Engineer: The site on the putative pre-16S rRNA nuclease from Buchnera aphidicola mixes greasy side chains with polar groups along its strands, loops and helices. How does a helical minibinder cover the first without leaving the second short of partners?

The target sequence is: MLILSFDFGTKNIGAAIGQNITYTAHALNSIKVIKGIPDWKKISYLIKYWMPKLIIVGYPLHMDGSKQKMTQKTIIFSKLLKKKYHIDVQLHDERLTTIEAKSILYTNGGYKKLKKKNIDSLSAALILESWFQKTKFKKI

The starting binder, with 83 residues, is: PSRAVRMSLRRLEFFVMDGEFNAARAETKMERRGATEEQIRRLAEYRARYEELKARAAEPRPDAKQLMKELYELVMAIQALVA

A model of the two together, with the target as the first chain:
């Protein structure tokens, strides 16, 4: 199945698309946030284009597990996604994605090949890859 | 085109993206870790196969089902090569 992921931010939302049978994720163009309002037309376009069955949203926490200021805004965004599109939304802990982002930058041959508008979405791709690893190693 | 045809073409598009991504990731892993002569030879064969499948996917009215199957198998082989 195809899975869409978001890394919510106050100025930009990172986006990625992946599939759970090859365990890969691809960074998409980021989505602008203007005066606290996401570009819902762009989000609707991504939903219509990819027809994902699941949405993953990064759940921002401090490294000690405590909530950040962004945590509540991310929860609100996730609830709006469920309400608008009737697609299951899961929050995923993103605390380790920064370490993995550095590793993937070196592993994948680097940012030279990423367009500037895709760099903000690398974290969304790593959130989705982290989610794949967690679900792949759960014996269900 | 029907909804089912659009879904098939989107799935094929995603598998083409997966092939390119996994080949590039494998090349980067081999550069960083080093690679055996066998790994280098096999990845070159997989890259050539990928370019053939990508070209077929770009043709008018591609056989999406067959191409997705071949791309899936290729991606899994690439991932296993550099696991």
């Amino acid at each position: 199945m195809l899975i869409l992921s978001f890394d919510f931010g106050t100025k930009n939302i990172g986006a990625a698309i992946g599939q759970n049978i090859t365990y890969t994720a691809h960074a998409l163009n980021s989505i602008k946030v203007i005066k606290g309002i996401p570009d819902w037309k762009k989000i609707s376009y991504l939903i219509k284009y990819w027809m994902p069955k699941l949405i993953i949203v990064g759940y921002p926490l401090h490294m000690d597990g405590s909530k950040q200021k962004m945590t509540q805004k991310t929860i609100i965004f996730s609830k709006l996604l469920k309400k608008k599109y009737h697609i299951d939304v899961q929050l995923h802990d993103e605390r380790l994605t920064t370490i993995e982002a550095k590793s993937i930058l070196y592993t994948n041959g680097g940012y030279k090949k990423l367009k500037k508008k895709n760099i903000d979405s690398l974290s969304a791709a790593l959130i989705l890859e982290s989610w794949f690893q967690k679900t792949k190693f759960k014996k269900i | 085109p029907s909804r089912a045809v659009r879904m098939s073409l989107r799935r094929l598009e995603f598998f083409v993206m997966d092939g390119e991504f996994n080949a590039a990731r494998a090349e980067t892993k081999m550069e960083r870790r080093g690679a055996t002569e066998e790994q280098i030879r096999r990845l070159a064969e997989y890259r050539a196969r990928y370019e053939e499948l990508k070209a077929r996917a770009a043709e008018p009215r591609p056989d999406a089902k067959q191409l997705m199957k071949e791309l899936y198998e290729l991606v899994m082989a690439i991932q296993a090569l550099v696991a």

Analyst: Mostly with its first helix, supported by its third. Every structure and outcome here is a computational prediction, with no assay behind it.

Engineer: The first trial changes binder Glu13 to Met. The glutamate hydrogen-bonds to target Tyr49 and rests against it.

Analyst: That is predicted to be damaging, and no reliable binding arrangement emerges. Methionine probably cannot replace the carboxylate as a partner for tyrosine.

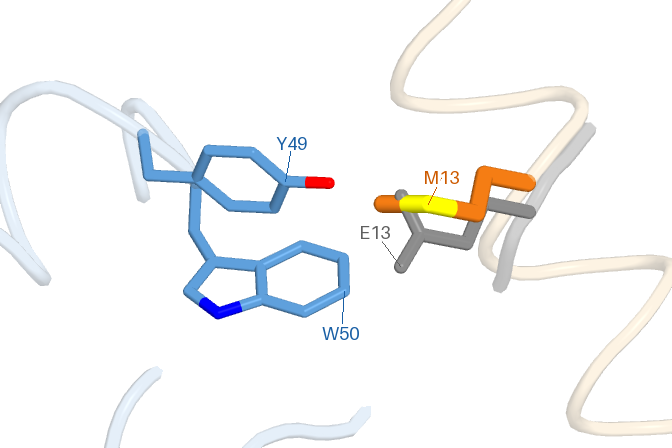
Binder Glu13 to Met near target Tyr49 and Trp50, with the old side chain gray, the new one orange and target residues blue. Each close-up shows one of several predicted models, with close polar atoms joined by dashes; a bond that most other predictions lack is treated as absent in the text.

Engineer: What about Met17 to Ala with Arg25 to Leu? Met17 leans on target His26, and Arg25 forms a salt bridge with target Glu129.

Analyst: The pair is predicted to be very harmful, leaving the binder's placement uncertain. Lost packing, lost charge pairing or both could be responsible.

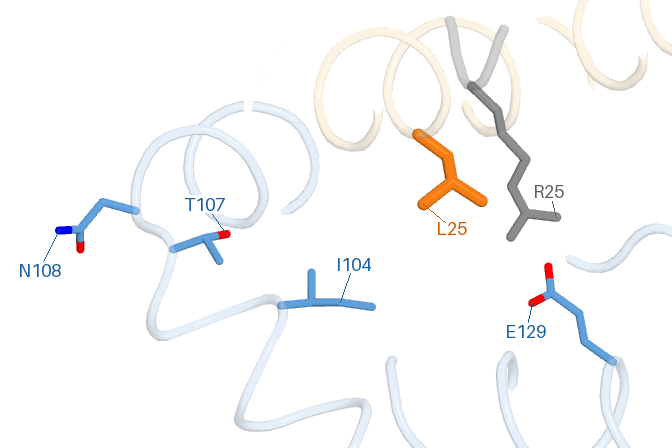
Binder Arg25 to Leu beside target Ile104, Thr107, Asn108 and Glu129.

Engineer: Take Arg32 to Glu with Leu71 to Phe. Arg32 grazes target Ser103 and Thr107, while Leu71 makes no lasting contact.

Analyst: Together they are predicted to be advantageous and become the baseline. Neither new residue holds on to the target, though binder Met17 now reaches target Trp50. The contacts leave the gain largely unexplained.

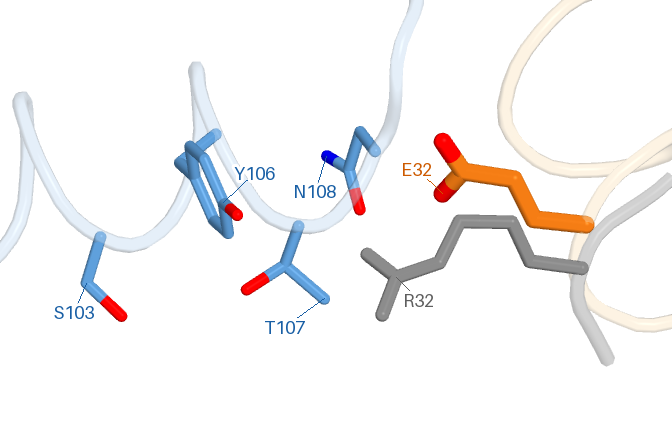
Binder Arg32 to Glu near target Ser103, Tyr106, Thr107 and Asn108.

Engineer: And Phe14 to Asp with Phe15 to Leu? Phe14 covers target Leu2, Ile17, Gly18, Gln19, His26 and Trp50; Phe15 lies against target Gln19, Ile21 and Thr22.

Analyst: This is predicted to be severely damaging, with no dependable model of the complex. Burying a charge at 14 is likely costly, but losing the ring at 15 may also matter.

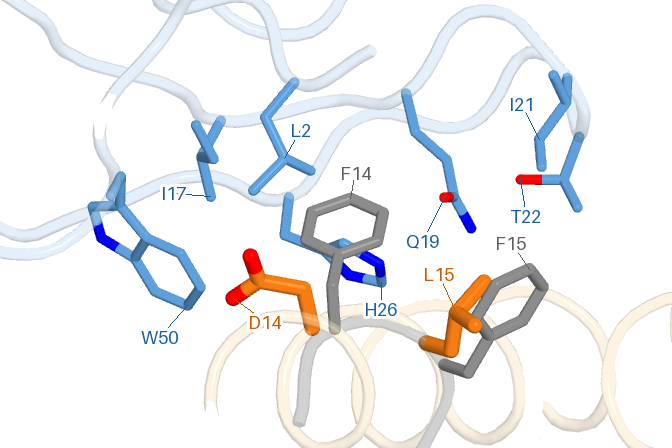
Binder Phe14 to Asp and Phe15 to Leu, overlaid on the earlier pose, with target Leu2, Ile17, Gln19, Ile21, Thr22, His26 and Trp50.

Engineer: Binder Asn22 only brushes target Thr24. How does Asn22 to Gln fare?

Analyst: It is predicted to be harmless but no improvement, so the baseline stays. The longer amide also just brushes that threonine, which may explain the indifference, although binder Phe14 loses target Trp50 and binder Arg25 loses its salt bridge.

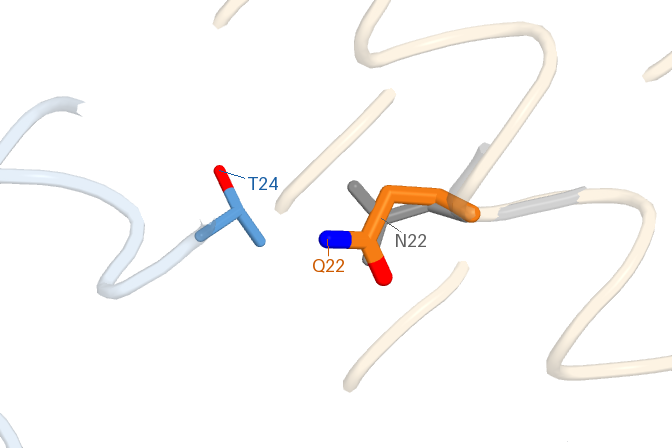
Binder Asn22 to Gln by target Thr24, with the old binder overlaid on the new pose.

Engineer: Consider Arg10 to Lys with Glu13 to Gln. Both original residues pack against target Tyr49 and hydrogen-bond to it, Arg10 through the tyrosine's backbone.

Analyst: Though conservative, the combination is predicted to be highly damaging. No trustworthy pose results. The guanidinium's geometry, the carboxylate's charge or both may be needed there.

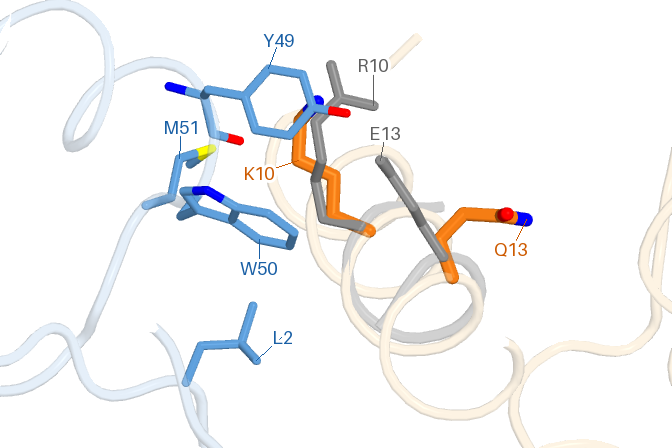
Binder Arg10 to Lys and Glu13 to Gln near target Leu2, Tyr49, Trp50 and Met51.

Engineer: What of Phe15 to Tyr with Glu32 to Pro? Phe15 sits on target Gln19, Ile21 and Thr22, and Glu32 has no stable partner across the interface.

Analyst: They are predicted to be very harmful, and the docking is again uncertain. The added hydroxyl might crowd the site, or proline might disrupt the binder's helix.

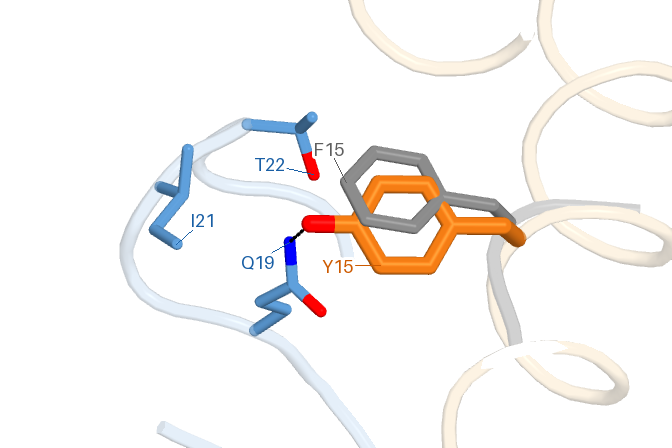
Binder Phe15 to Tyr against target Gln19, Ile21 and Thr22.

Engineer: Suppose Arg25 to Tyr replaces the residue paired with target Glu129.

Analyst: That is predicted to be tolerated, without displacing the baseline. Tyrosine packs against target Lys102 and Leu105, binder Phe21 gains target Lys102 and Tyr106, and binder Ala24 also meets Tyr106. New packing seems to offset the salt bridge.

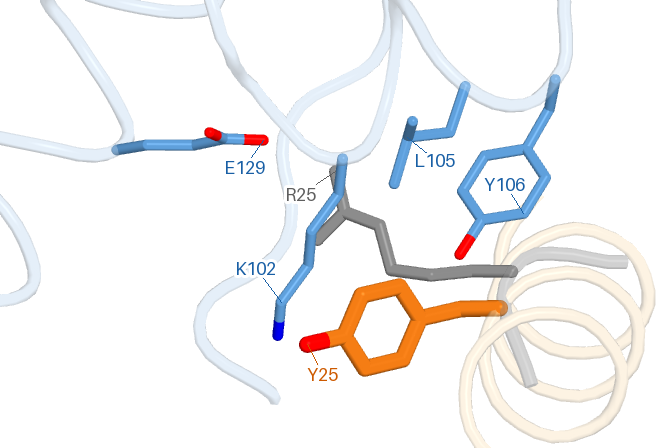
Binder Arg25 to Tyr among target Lys102, Leu105, Tyr106 and Glu129.

Engineer: And Phe21 to Tyr, where the binder's ring rests on target Thr24 and His26?

Analyst: The mutation is predicted to be neutral and is not kept. Tyrosine retains those contacts and adds target Tyr111, so the hydroxyl apparently fits without contributing much.

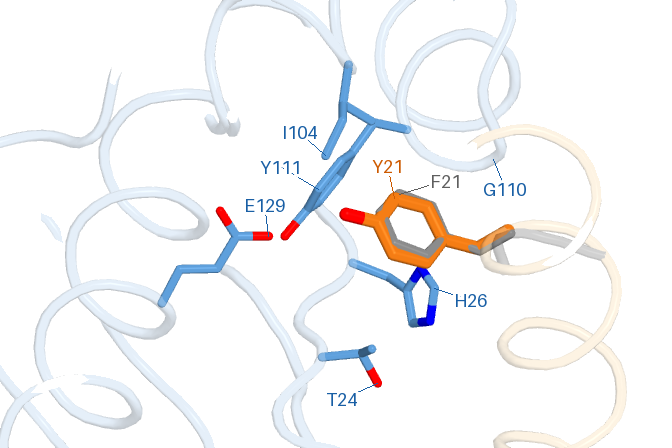
Binder Phe21 to Tyr, with the old binder overlaid on the new pose, near target Thr24, His26, Ile104, Gly110, Tyr111 and Glu129.

Engineer: In the third helix, Met76 hardly reaches target Ile21. What does Met76 to Glu do?

Analyst: It is predicted to be harmful. Glutamate finds no steady partner, and binder Phe15 loses target Ile21. A charge may unsettle this nonpolar corner.

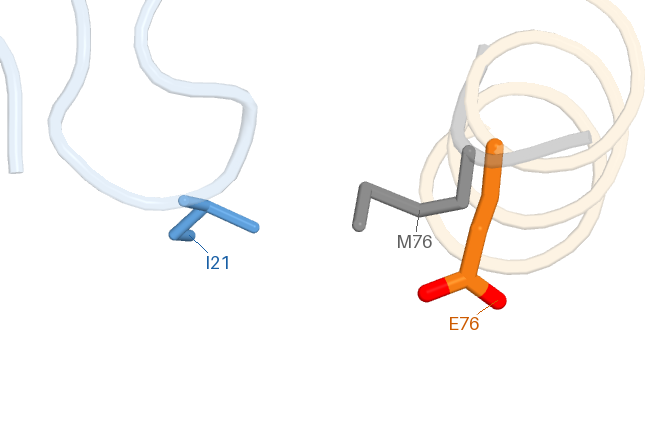
Binder Met76 to Glu near target Ile21.

Engineer: How about Phe15 to His, at the contact with target Gln19, Ile21 and Thr22?

Analyst: The effect is predicted to be strongly damaging. Histidine merely skims target Gln19. Binder Phe14 loses target Trp50, binder Asp18 its bond to target Gln19, and binder Val75 its hold on target Thr22. Phenylalanine's nonpolar ring seems to seat its neighbours too.

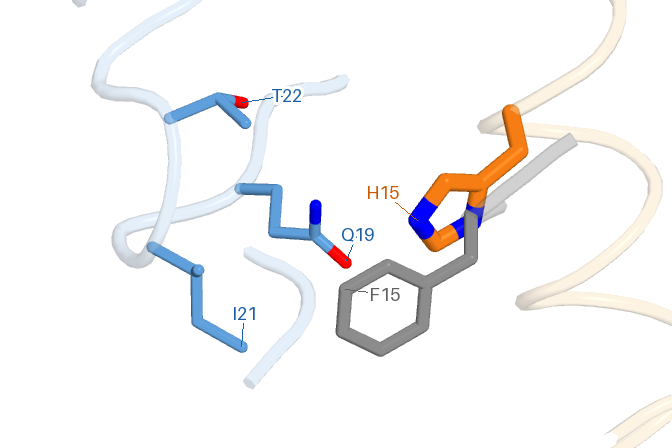
Binder Phe15 to His beside target Gln19, Ile21 and Thr22.

Engineer: Take Arg11 to Gln with Phe21 to Leu. Arg11 lies near target Lys53, which is also positive, and Phe21 covers target Thr24 and His26.

Analyst: The pair is predicted to be helpful, making a new baseline. Gln11 hydrogen-bonds to target Gln19 and Leu21 keeps target His26, although binder Phe14 loses target Trp50 and binder Asp18 a bond to His26. Relieved repulsion is a plausible cause, but neither mutation is isolated.

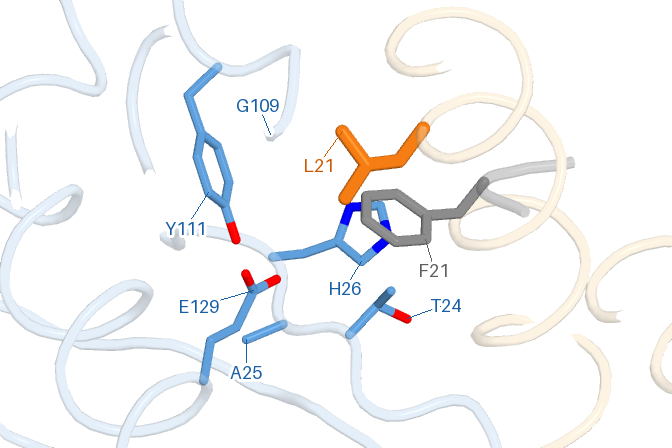
Binder Phe21 to Leu near target Thr24, Ala25, His26, Gly109, Tyr111 and Glu129.

Engineer: What happens with Ala23 to Leu? That alanine has no regular contact with the target.

Analyst: It is predicted to be advantageous and joins the baseline. Leucine makes none either, yet binder Asp18 now packs against target Thr24, binder Asn22 hydrogen-bonds to that threonine, and binder Ala24 meets target Gly110. The effect looks indirect, perhaps through how the helix sits.

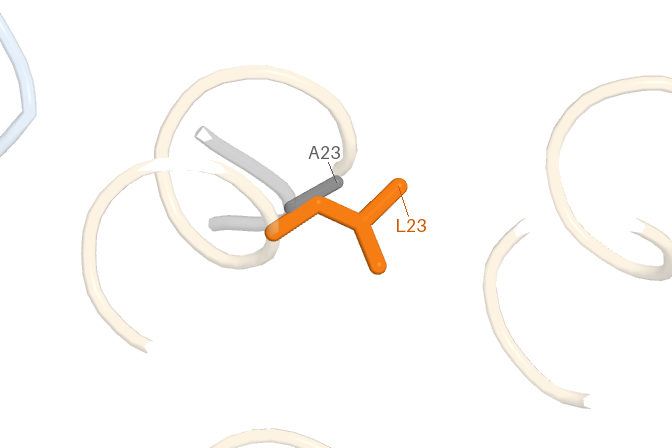
Binder Ala23 to Leu, with no target residue near enough to draw.

Engineer: And Met17 to Thr with Glu32 to Thr? In this baseline, Met17 touches target His26 and Trp50, and Glu32 hydrogen-bonds to target Asn108.

Analyst: These are predicted to be tolerated, with no gain, so neither is kept. Thr17 retains only target His26, and Thr32 grazes target Asn108. Binder Leu21 trades target Tyr111 for Thr24, which binder Asp18 releases. Apparently neither long side chain is essential.

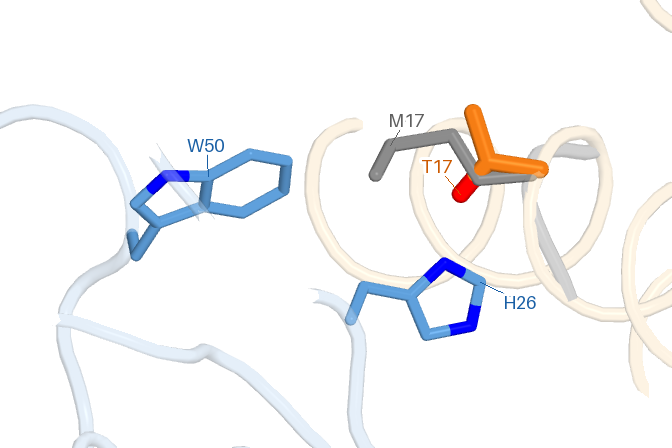
Binder Met17 to Thr beside target His26 and Trp50.

Engineer: Binder Leu21 now nestles against target His26, Gly110 and Tyr111. What about Leu21 to His?

Analyst: That is predicted to be very damaging. Histidine scarcely meets target His26, and binder Glu20, Asn22 and Ala24 lose target Leu114, Thr24 and Gly110, respectively. Since phenylalanine and tyrosine fit earlier, the trouble is probably this ring's polarity rather than its bulk.

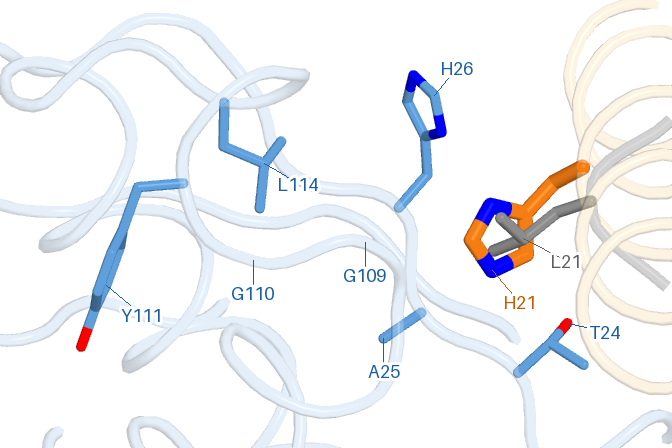
Binder Leu21 to His among target Thr24, Ala25, His26, Gly109, Gly110, Tyr111 and Leu114.

Engineer: How does Val75 to Glu fare, given that the valine packs against target Thr22?

Analyst: It is predicted to be harmful. Glutamate only skims target Thr22 and Thr24. Despite new packing by binder Arg10 and Phe14, binder Asp18 and Asn22 lose hydrogen bonds, and binder Met76 leaves target Thr22. A charge seems a poor cover for this loop.

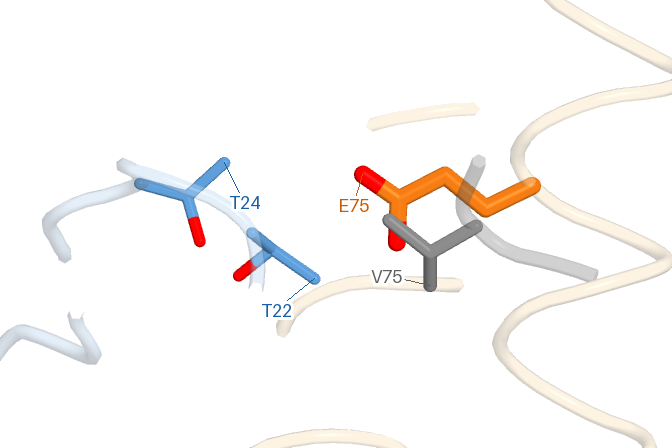
Binder Val75 to Glu near target Thr22 and Thr24.

Engineer: Consider Phe14 to Val. The ring currently spans target Leu2, Ile17, Gly18, Gln19 and His26.

Analyst: Valine is predicted to be helpful and enters the baseline. It gives up target Ile17 and His26, keeps the rest and gains Trp50. Binder Arg10 also reaches target Trp50 as binder Met17 leaves it, and binder Gln11 regains its bond to target Gln19. A smaller nonpolar group may let the helix settle better.

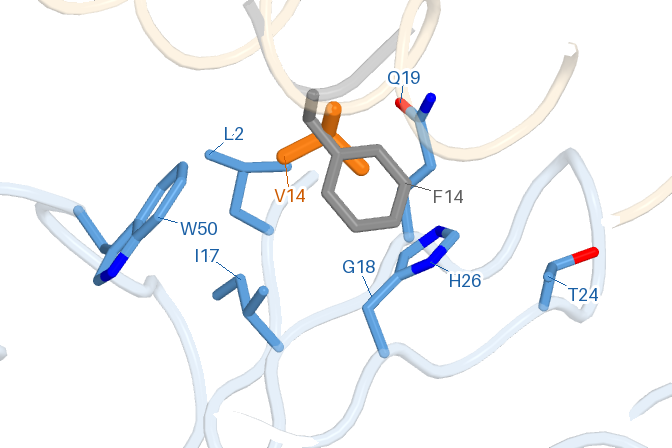
Binder Phe14 to Val among target Leu2, Ile17, Gly18, Gln19, Thr24, His26 and Trp50.

Engineer: What of Glu13 to Val with Asp18 to Gln? Glu13 bonds to target Tyr49 and packs against it and Trp50. Asp18 hydrogen-bonds to target Gln19, Thr22 and His26.

Analyst: Together they are predicted to be severely harmful. Val13 keeps only target Trp50. Gln18 bonds to target Gln19, Thr22 and the Thr24 backbone but loses His26, while binder Phe15 slips off target Ile21. Either broken polar link could be to blame.

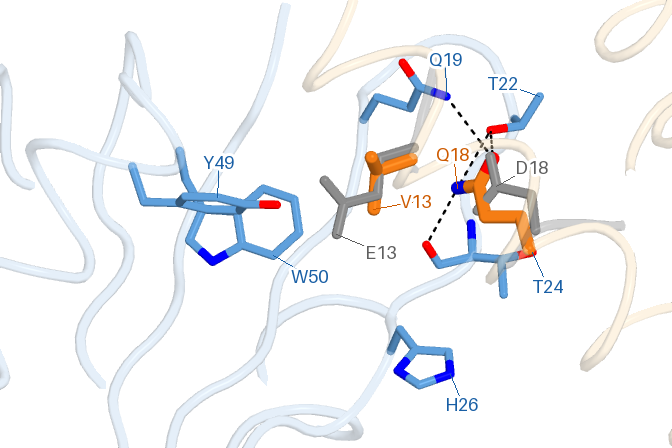
Binder Asp18 to Gln and Glu13 to Val with target Gln19, Thr22, Thr24, His26, Tyr49 and Trp50.

Engineer: And Glu13 to Leu with Val14 to Thr? Glu13 holds target Tyr49 and Trp50, and Val14 touches target Leu2, Gly18, Gln19 and Trp50.

Analyst: This is predicted to be highly damaging. Leu13 keeps target Trp50 but loses Tyr49, and Thr14 retains only target Leu2 and Gln19. The missing carboxylate is a recurring suspect, though a hydroxyl in the greasy patch may add to the cost.

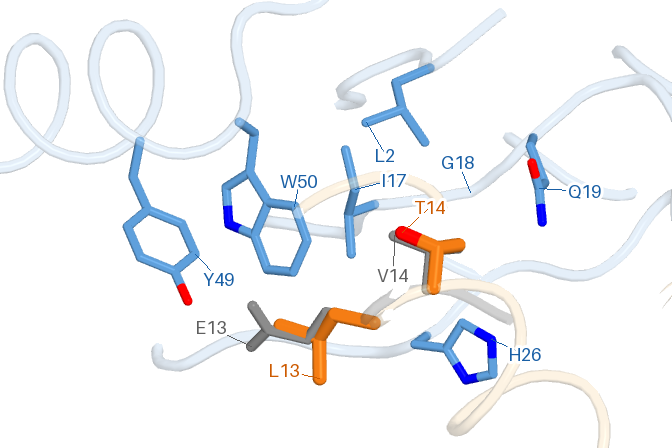
Binder Val14 to Thr and Glu13 to Leu with target Leu2, Ile17, Gly18, Gln19, His26, Tyr49 and Trp50.

Engineer: Which design is best overall?

Analyst: The one carrying Arg11 to Gln, Phe14 to Val, Phe21 to Leu, Ala23 to Leu, Arg32 to Glu and Leu71 to Phe. It is predicted to bind far better than the start, with a confidently modelled interface.

Its sequence is: PSRAVRMSLRQLEVFVMDGELNLARAETKMEERGATEEQIRRLAEYRARYEELKARAAEPRPDAKQLMKEFYELVMAIQALVA

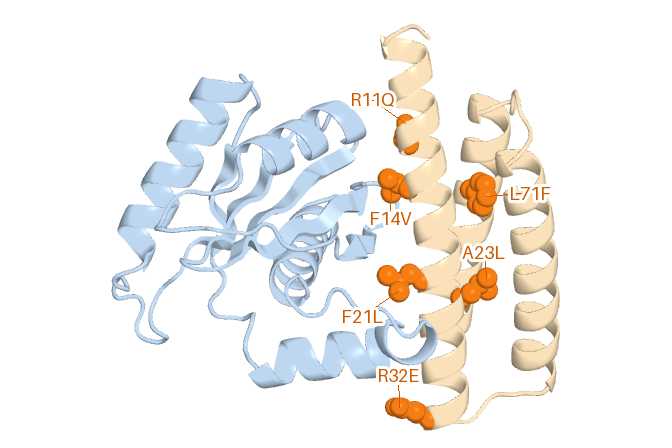
The final complex, with the target pale blue, the binder pale orange and side chains that differ from the start as orange spheres.

Engineer: So what does this target want from a binder?

Analyst: The predictions favor a nonpolar centre on the first helix: compact Val14 against target Leu2 and Trp50, Phe15 over target Ile21 and Thr22, and leucine or a largely nonpolar ring at 21 against target His26. Uncharged Val75 and Met76 cover target Thr22 from the third helix.

Around that centre, they favor binder Glu13 bonding to target Tyr49, since every variant lacking it fares worse. Binder Arg10 at the same tyrosine, Asp18 at target Gln19, Thr22 and His26, and neutral Gln11 also look worth keeping, though each changes only alongside another mutation. Leu23 appears to help indirectly, while binder positions 22 and 25 allow some variation. The predictions argue against histidine at 15 or 21, glutamate at 75 or 76 and, less certainly, a polar residue at 14.